Swaps in a minibinder for a DUF995 domain-containing protein

The target is a DUF995 domain-containing protein from Comamonadaceae.

Target sequence: MFTRYAISALLCIAAVPAVSEESAPVQSRVFLSKAEIETTLIGKPIISSNLSTGMVSRWQFYSDGRVDFVNQSGPGKASGKWVLNPDGSMCVTMISRTGCRYWFRNEKDGGIANAQTREPNAPTVAEIRFE

Starting binder sequence: MVEKVSTEIEDGELVVRAKLKDPETGETGEFWVYLEDALKAKKKGKIKELIAPILNENPDGRPFDEEEVEEVAEEYLKELRK

Predicted complex (target, then binder):
């Protein structure tokens, strides 16, 4: 008898709190300064995982202000420009649109991620790793 | 808003490149995909699904709306029909 109580298993107890709601509102974030971004990100290829779209992509920010993008979860490549502002925001203009992010280390694991604002509870837009 | 879509050789591979210009800011930019991927999408009637994710990966403040995506997709199709 294989009466599935799979339904119960679905309870994925984690079902309700599986998302990082508890963590997201109160994340230990150490935002990177302009200088730290230059040292940490510029010149090094990174792999970005966008948490809202699921896109995995490779970015490379060059010291001359250029940026290259390669979609790794599907087709597509692009290039653009970046500027780094005194407040630590990095604004990328690519495919004729501009988007800005603030970069931070998550104190729990040391991982680098970004958000649209410096608000402590701003949703993480993307998490990165180095190649 | 679409300045040009063309088939080109990139690193020994055929690509379809779109060059765009933002009419509000004058900012330009481009993206490209391999021709083979574009042709597969065309065969399936899915050019919009091919290009929309690429167009919208970066634009936090002003995403490409459906009408803009359609415009790019139509120019892509026009190039692919050559």
């Amino acid at each position: 008898m294989f009466t599935r109580y799979a339904i119960s298993a679905l309870l994925c107890i984690a079902a309700v709190p599986a998302v990082s709601e508890e963590s997201a509102p109160v994340q230990s974030r150490v935002f990177l300064s302009k200088a730290e971004i230059e040292t940490t990100l510029i010149g090094k290829p990174i792999i970005s995982s966008n948490l809202s779209t699921g896109m995995v992509s490779r970015w490379q920010f060059y010291s001359d202000g250029r940026v290259d993008f390669v979609n790794q979860s599907g087709p597509g490549k692009a290039s653009g420009k970046w500027v780094l502002n005194p407040d630590g925001s990095m604004c990328v203009t690519m495919i004729s649109r501009t988007g800005c992010r603030y970069w931070f280390r998550n104190e729990k694991d040391g991982g680098i991620a970004n958000a649209q604002t410096r608000e402590p509870n701003a949703p993480t837009v993307a998490e990165i790793r180095f190649e | 808003m679409v300045e040009k879509v063309s088939t080109e050789i990139e690193d020994g591979e055929l690509v379809v490149r779109a060059k765009l210009k933002d009419p509000e800011t004058g900012e330009t930019g481009e993206f490209w995909v391999y021709l083979e991927d574009a042709l597969k999408a065309k065969k399936k009637g899915k050019i919009k699904e091919l290009i929309a994710p690429i167009l919208n990966e970066n634009p936090d403040g002003r995403p490409f709306d459906e009408e803009e995506v359609e415009e790019v997709a139509e120019e892509y199709l026009k190039e692919l029909r050559k």

Every structure and outcome here comes from a predictive model, and no binding was measured.

1. Q: What does P53A, in the binder's second helix, do to the starting design? A: The mutant is inferior by the score, so the starting design remains the current lead. Proline and alanine both only graze target M55, while binder N58 loses its contact with target V92. The local contacts do little to explain the result.

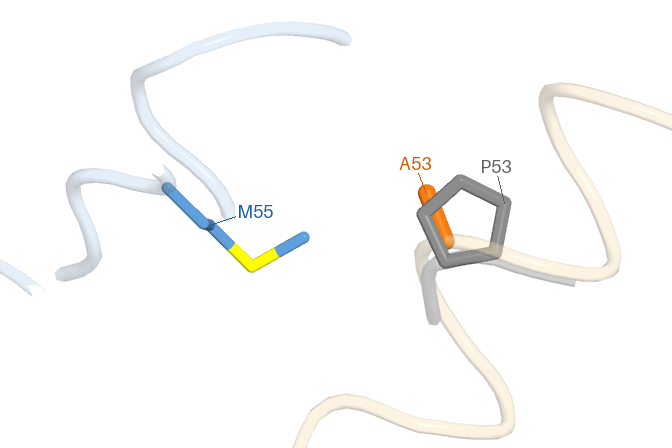
P53A beside target M55, with the old side chain gray, the new one orange and target residues blue. Dashes in these pictures mark polar contacts in a single prediction; the text counts only contacts that most of the models share.

2. Q: How does E27I/I54R, in the third strand and second helix, fare? A: By the score it is far inferior, and is dropped. In the current lead, binder E27 forms a salt bridge with target K81 and lies against target T93 and S96, while binder I54 rests on target G76. The mutant cannot be placed reliably. Isoleucine cannot keep the salt bridge, and arginine brings charge to a nonpolar contact, so either swap could be responsible.

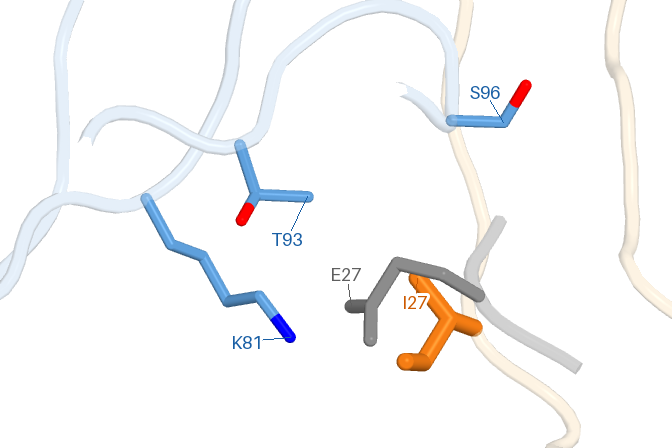
E27I with target K81, T93 and S96, the mutant overlaid on the earlier design's pose.

3. Q: What comes of E27R/F31Y/I54V? A: This mutant is far inferior by the score, and the lead stands. Its position on the target is uncertain. Arginine reverses the charge facing target K81, tyrosine adds a hydroxyl to the third-strand ring that lay against target I95, and valine shortens the side chain over target G76. Their effects cannot be separated.

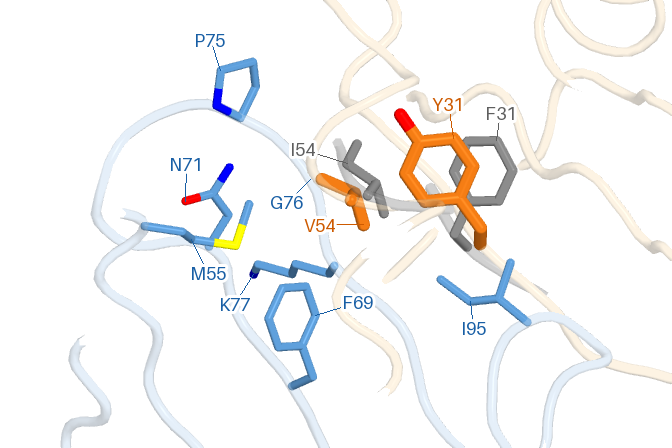
I54V and F31Y with target residues including F69, P75, G76 and I95.

4. Q: And E27K with E57D, in the second helix? A: The pair is far inferior by the score and is set aside. Binder K27 gives up the salt bridge to target K81, stays against target T93 and hydrogen-bonds to target T98. Binder E57 lay against target M55 and F69; the shorter D57 keeps M55 and hydrogen-bonds to target N50, but leaves F69. Binder N58 also loses hold of target V92. The new hydrogen bonds apparently do not offset the losses.

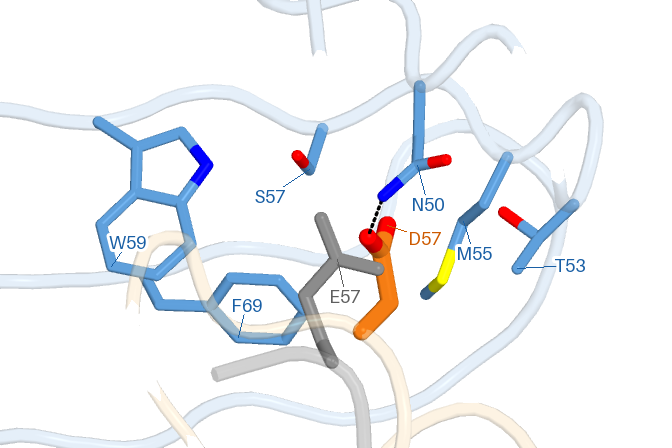
E57D with target residues including N50, M55 and F69.

5. Q: What happens with E30D/D37N/E68K, in the third strand and the first and third helices? A: The score marks it as far inferior, leaving the lead unchanged. Binder position 30, previously a faint contact, gains a backbone hydrogen bond with target S79, but N37 only brushes target P75, where D37 sat firmly. K68 loses the salt bridge that E68 made with target R97, and binder D22 loses its own. Placing a positive charge near that arginine may contribute.

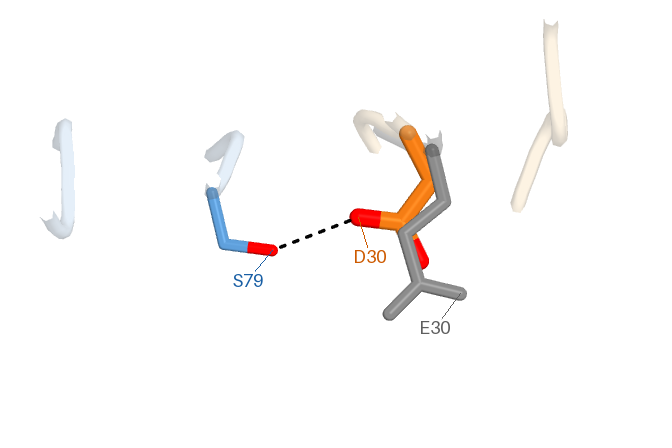
E30D beside target S79.

6. Q: Where does L20V/W32L/I54S, in the second and third strands and second helix, leave the design? A: Far inferior by the score, so it goes no further. No dependable binding mode emerges. In the lead, binder L20 skims target I95 and S96, I54 meets target G76, and W32 pairs its backbone with target K77 while lying against K77 and A78. All three replacements are smaller, and the combined loss of nonpolar surface is a plausible cause.

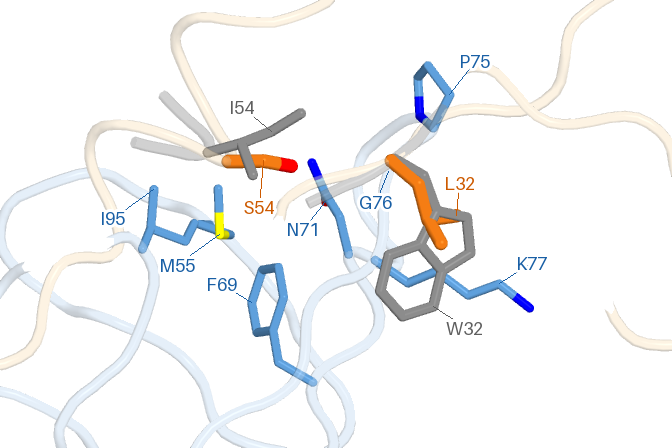
W32L and I54S with target residues including P75, G76 and K77.

7. Q: What is the effect of E57D/N58W, where the second helix meets a loop? A: The result is far inferior by the score and is not kept. Binder D57 retains target M55 and F69 and adds hydrogen bonds to target N50 and R101. Binder N58 hydrogen-bonded to the backbone of target V92 and R97; W58 instead bonds to that of target G99 and spreads over target W59, V92, G99 and R101. Binder V33 leaves target P75. The bulky ring may displace the loop, although D57 could share the blame.

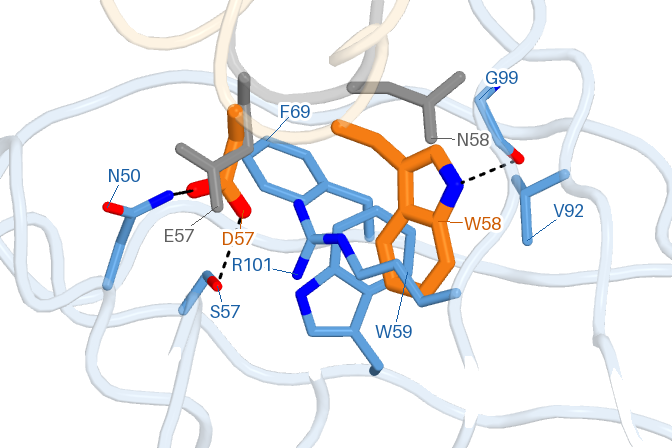
N58W and E57D with target residues including N50, W59, V92, G99 and R101.

8. Q: How does K21R, in the second strand, do together with I54N? A: It is far inferior by the score, and the lead holds. Binder K21 had only a faint contact with target S96, and R21 has no lasting one. N54 trades isoleucine's firm contact with target G76 for glancing ones with target F69, P75, G76 and I95. A polar amide probably suits this greasy patch poorly, though the swap is not tested alone.

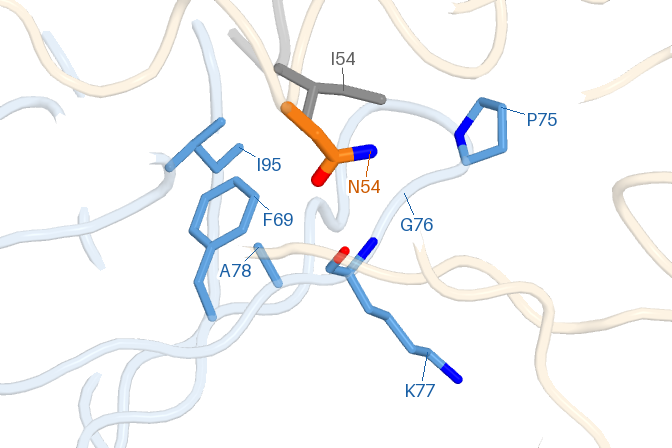
I54N with target residues including F69, P75, G76 and I95.

9. Q: What about F31L with the loop swaps D60E/F64M? A: By the score, this combination is far inferior and is discarded. Binder L31 keeps target I95 and adds target A78, and M64 keeps phenylalanine's contacts with target I95 and R97. E60 stays against target G99 and Q116 but loses aspartate's salt bridge to target R101 and its hydrogen bond to the target C100 backbone. Binder D22 also loses its salt bridge to target R97. An extra methylene may put the acid at position 60 out of register.

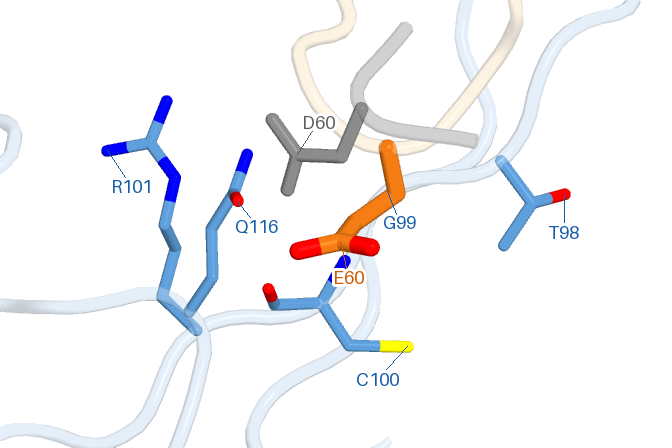
D60E with target residues including G99, C100, R101 and Q116.

10. Q: What does L20A do alone? A: It makes the design far inferior by the score, so leucine stays. Binder L20 only skimmed target I95 and S96, whereas A20 sits against S96, and binder E30 gains a backbone hydrogen bond with target S79. However, binder D22 loses its salt bridge to target R97 and V33 leaves target P75. Leucine may support the binder's own core and so position its neighbours.

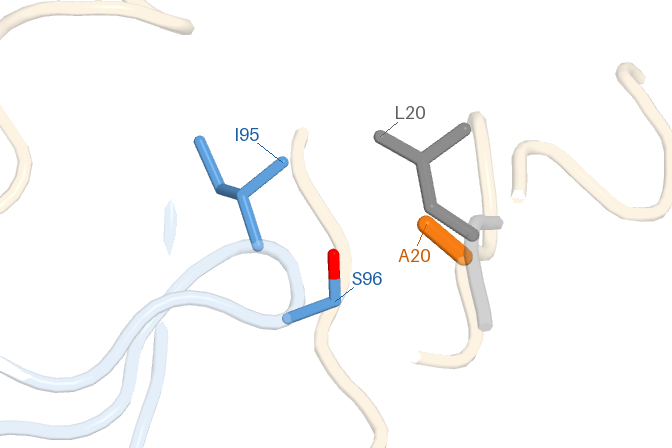
L20A beside target I95 and S96.

11. Q: How does I54Y compare with the current lead? A: It is far inferior by the score and is rejected. Isoleucine lay against target G76, but with tyrosine the model finds no trustworthy placement. A glycine surface allows a close approach, which a large ring may obstruct. Since this swap comes alone, position 54 is clearly sensitive in the predictions.

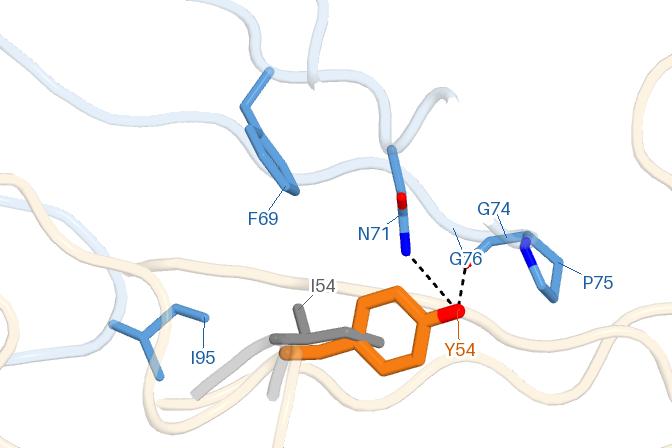
I54Y with target residues including F69, P75, G76 and I95.

12. Q: What follows from E30S/F31L/F64W? A: A mutant that is inferior by the score, with no change of lead. Binder S30 gains a backbone hydrogen bond with target S79, L31 keeps target I95, and W64 keeps target I95 and R97. Binder P59 gains contact with target V92 and G99, while N58 leaves V92 and D22 loses its salt bridge to R97. These mixed changes point to no single cause.

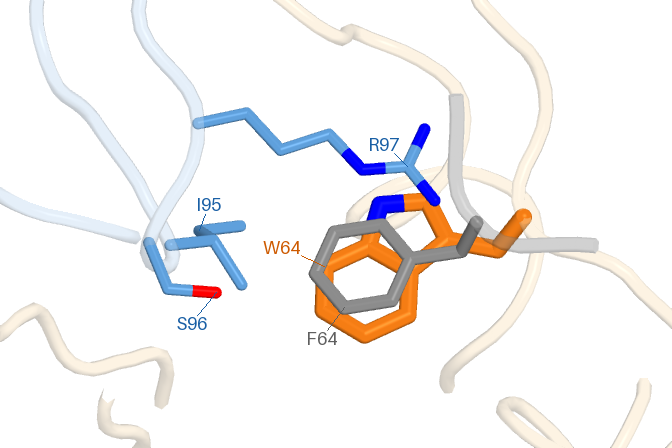
F64W beside target I95, S96 and R97.

13. Q: How does E27Q/E30P, both in the third strand, turn out? A: It is superior by the score and becomes the current lead. Binder Q27 exchanges the salt bridge to target K81 for a hydrogen bond to target T98. P30, like the glutamate before it, only brushes target A78, S79 and I95. Binder W32 gains target S79, N58 leans on target R97, and P59 takes over target V92 from N58. The salt bridge from binder D22 to R97 also disappears, so neither bridge is indispensable. Proline may stiffen the strand, but neither swap can be credited separately.

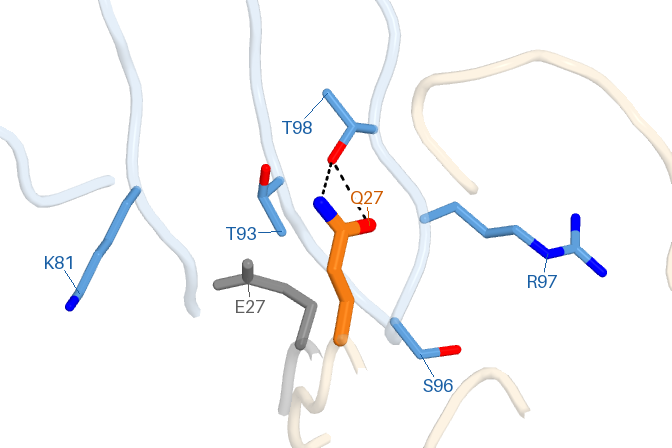
E27Q with target residues including K81, T93, S96 and T98.

14. Q: What does I54L do on this background? A: The score finds it far inferior, and the lead keeps isoleucine. The contact with target G76 gives way to a complex with no reliable arrangement. Leucine has the same size and a similar greasiness but branches differently, which suggests that shape matters in this setting.

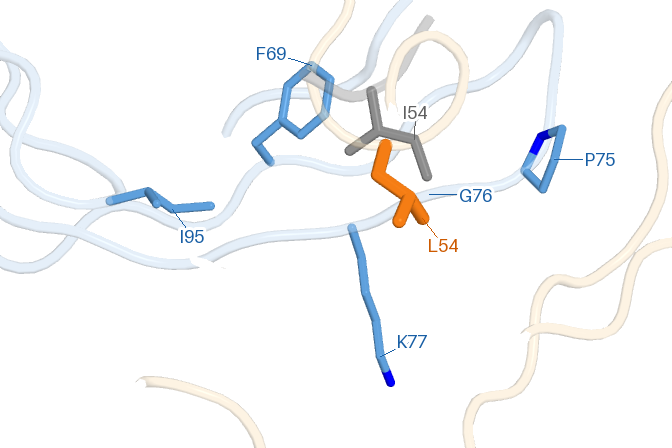
I54L with target residues including F69, P75, G76 and I95.

15. Q: What is the outcome of L20N/I54G/E57S? A: It is far inferior by the score and is not carried forward. The model cannot settle on a placement. Asparagine puts a polar group at binder position 20, glycine removes the side chain over target G76, and serine is probably too short to replace binder E57, which now hydrogen-bonds to target N50 while lying against target M55 and F69. Any of these could contribute.

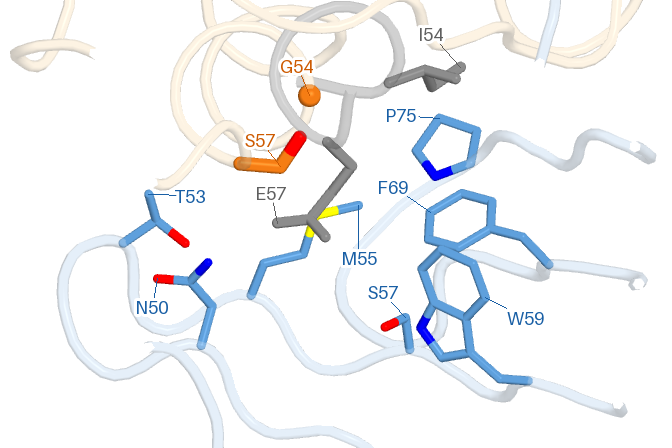
E57S and I54G with target residues including N50, M55, F69 and P75.

16. Q: What happens when A41Y, in the first helix, comes with I54L/E68Q? A: The mutant is superior by the score and takes over as the current lead. Binder A41 had no lasting target contact, whereas Y41 rests against target P75, a natural partner for an aromatic ring. L54 sits on target G76 as isoleucine did, and position 68 only grazes target R97 before and after. Binder L20 and N58 gain contact with target I95. Because I54L alone was far inferior on the same lead, one or both companions must make the difference, and the new contact makes Y41 the likelier candidate.

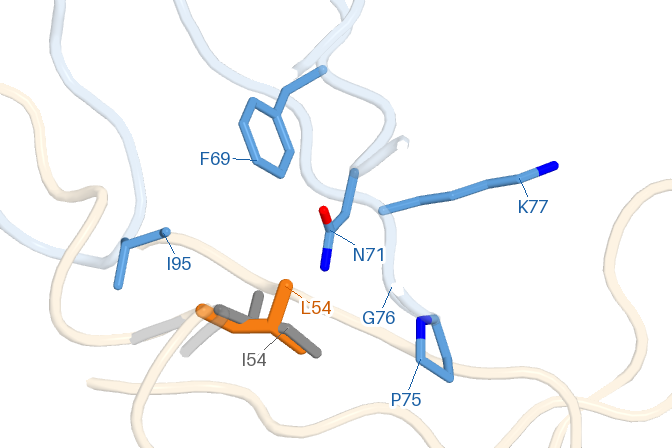
I54L with target residues including F69, P75, G76 and K77.

17. Q: How does F31I fare? A: By the score it is superior, and it becomes the current lead. In the preceding lead, binder F31 lay against target A78; I31 lies against target I95 instead. This swap comes alone, so the gain is its own. A beta-branched side chain suits a strand, and I95 probably offers it more nonpolar surface than the small alanine does.

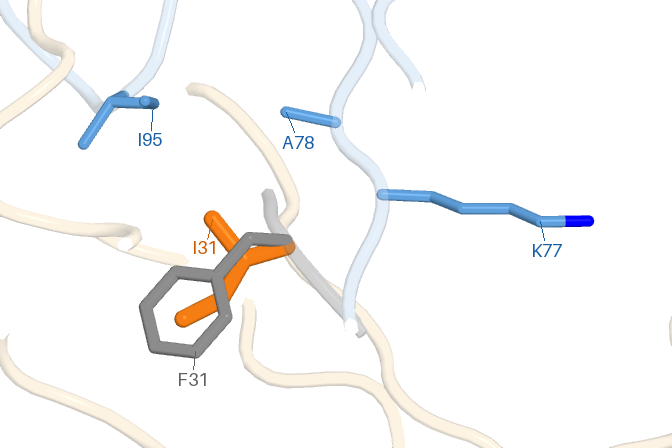
F31I beside target K77, A78 and I95.

18. Q: What do M1N/D22N, at the N-terminus and in the second strand, change? A: The mutant is about level by the score, so the lead is retained. Binder M1 and D22 both only brushed target S96. N1 has no lasting contact, while N22 lies against S96 and hydrogen-bonds to its backbone, and binder Q27 also gains contact with it. These additions bring no evident net benefit.

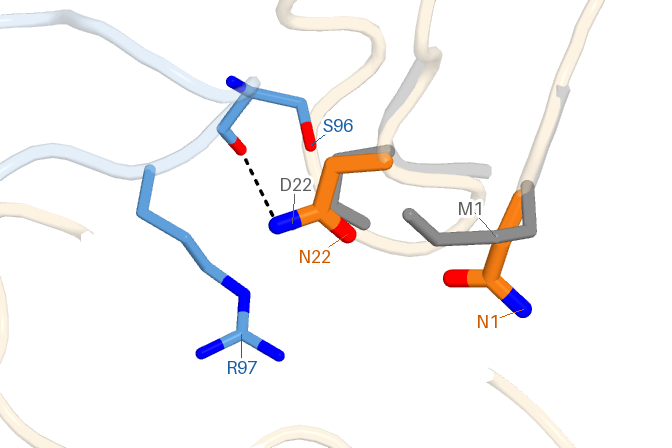
D22N and M1N with target S96 and R97.

The best design overall is mutant 17, which carries E27Q/E30P/F31I/A41Y/I54L/E68Q. It is far superior to the start by the score, and its interface is predicted with confidence.

Final binder sequence: MVEKVSTEIEDGELVVRAKLKDPETGQTGPIWVYLEDALKYKKKGKIKELIAPLLNENPDGRPFDEEQVEEVAEEYLKELRK

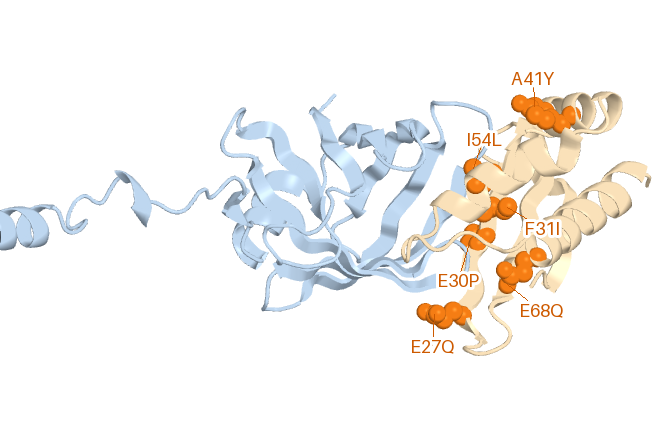
The whole final complex, with the target pale blue, the binder pale orange and the side chains that differ from the start shown as orange spheres.

For this target, the predictions favor nonpolar cover on two patches. Target I95 takes binder L20, I31 and F64, with isoleucine preferred over phenylalanine at 31. Target P75 and G76 take binder Y41, L50 and L54, with D37 alongside. Position 54 appears to need a medium-sized aliphatic side chain: isoleucine serves, and leucine does so only alongside A41Y/E68Q. Between the patches, binder W32 pairs its backbone with target K77 and covers K77 to S79, while binder Y34 hydrogen-bonds to K77.

The favored polar contacts depend on reach. Binder Q27 hydrogen-bonds to target T98, and the long E57 bonds to target N50 and T53 while lying against M55 and F69. The binder loop of N58, P59, D60, R62 and F64 surrounds target R97, with D60 supplying the salt bridge.

The predictions argue against alanine at binder position 20 or 53 and tyrosine at 54. With less certainty, since these swaps came in groups, they also disfavor small or polar residues at 54, positive charge at 27 or 68, shorter side chains at 32 or 57, tryptophan at 58 and glutamate at 60. Extra hydrogen bonds are no guarantee of stronger predicted binding, and each swap needs judging alongside its neighbours.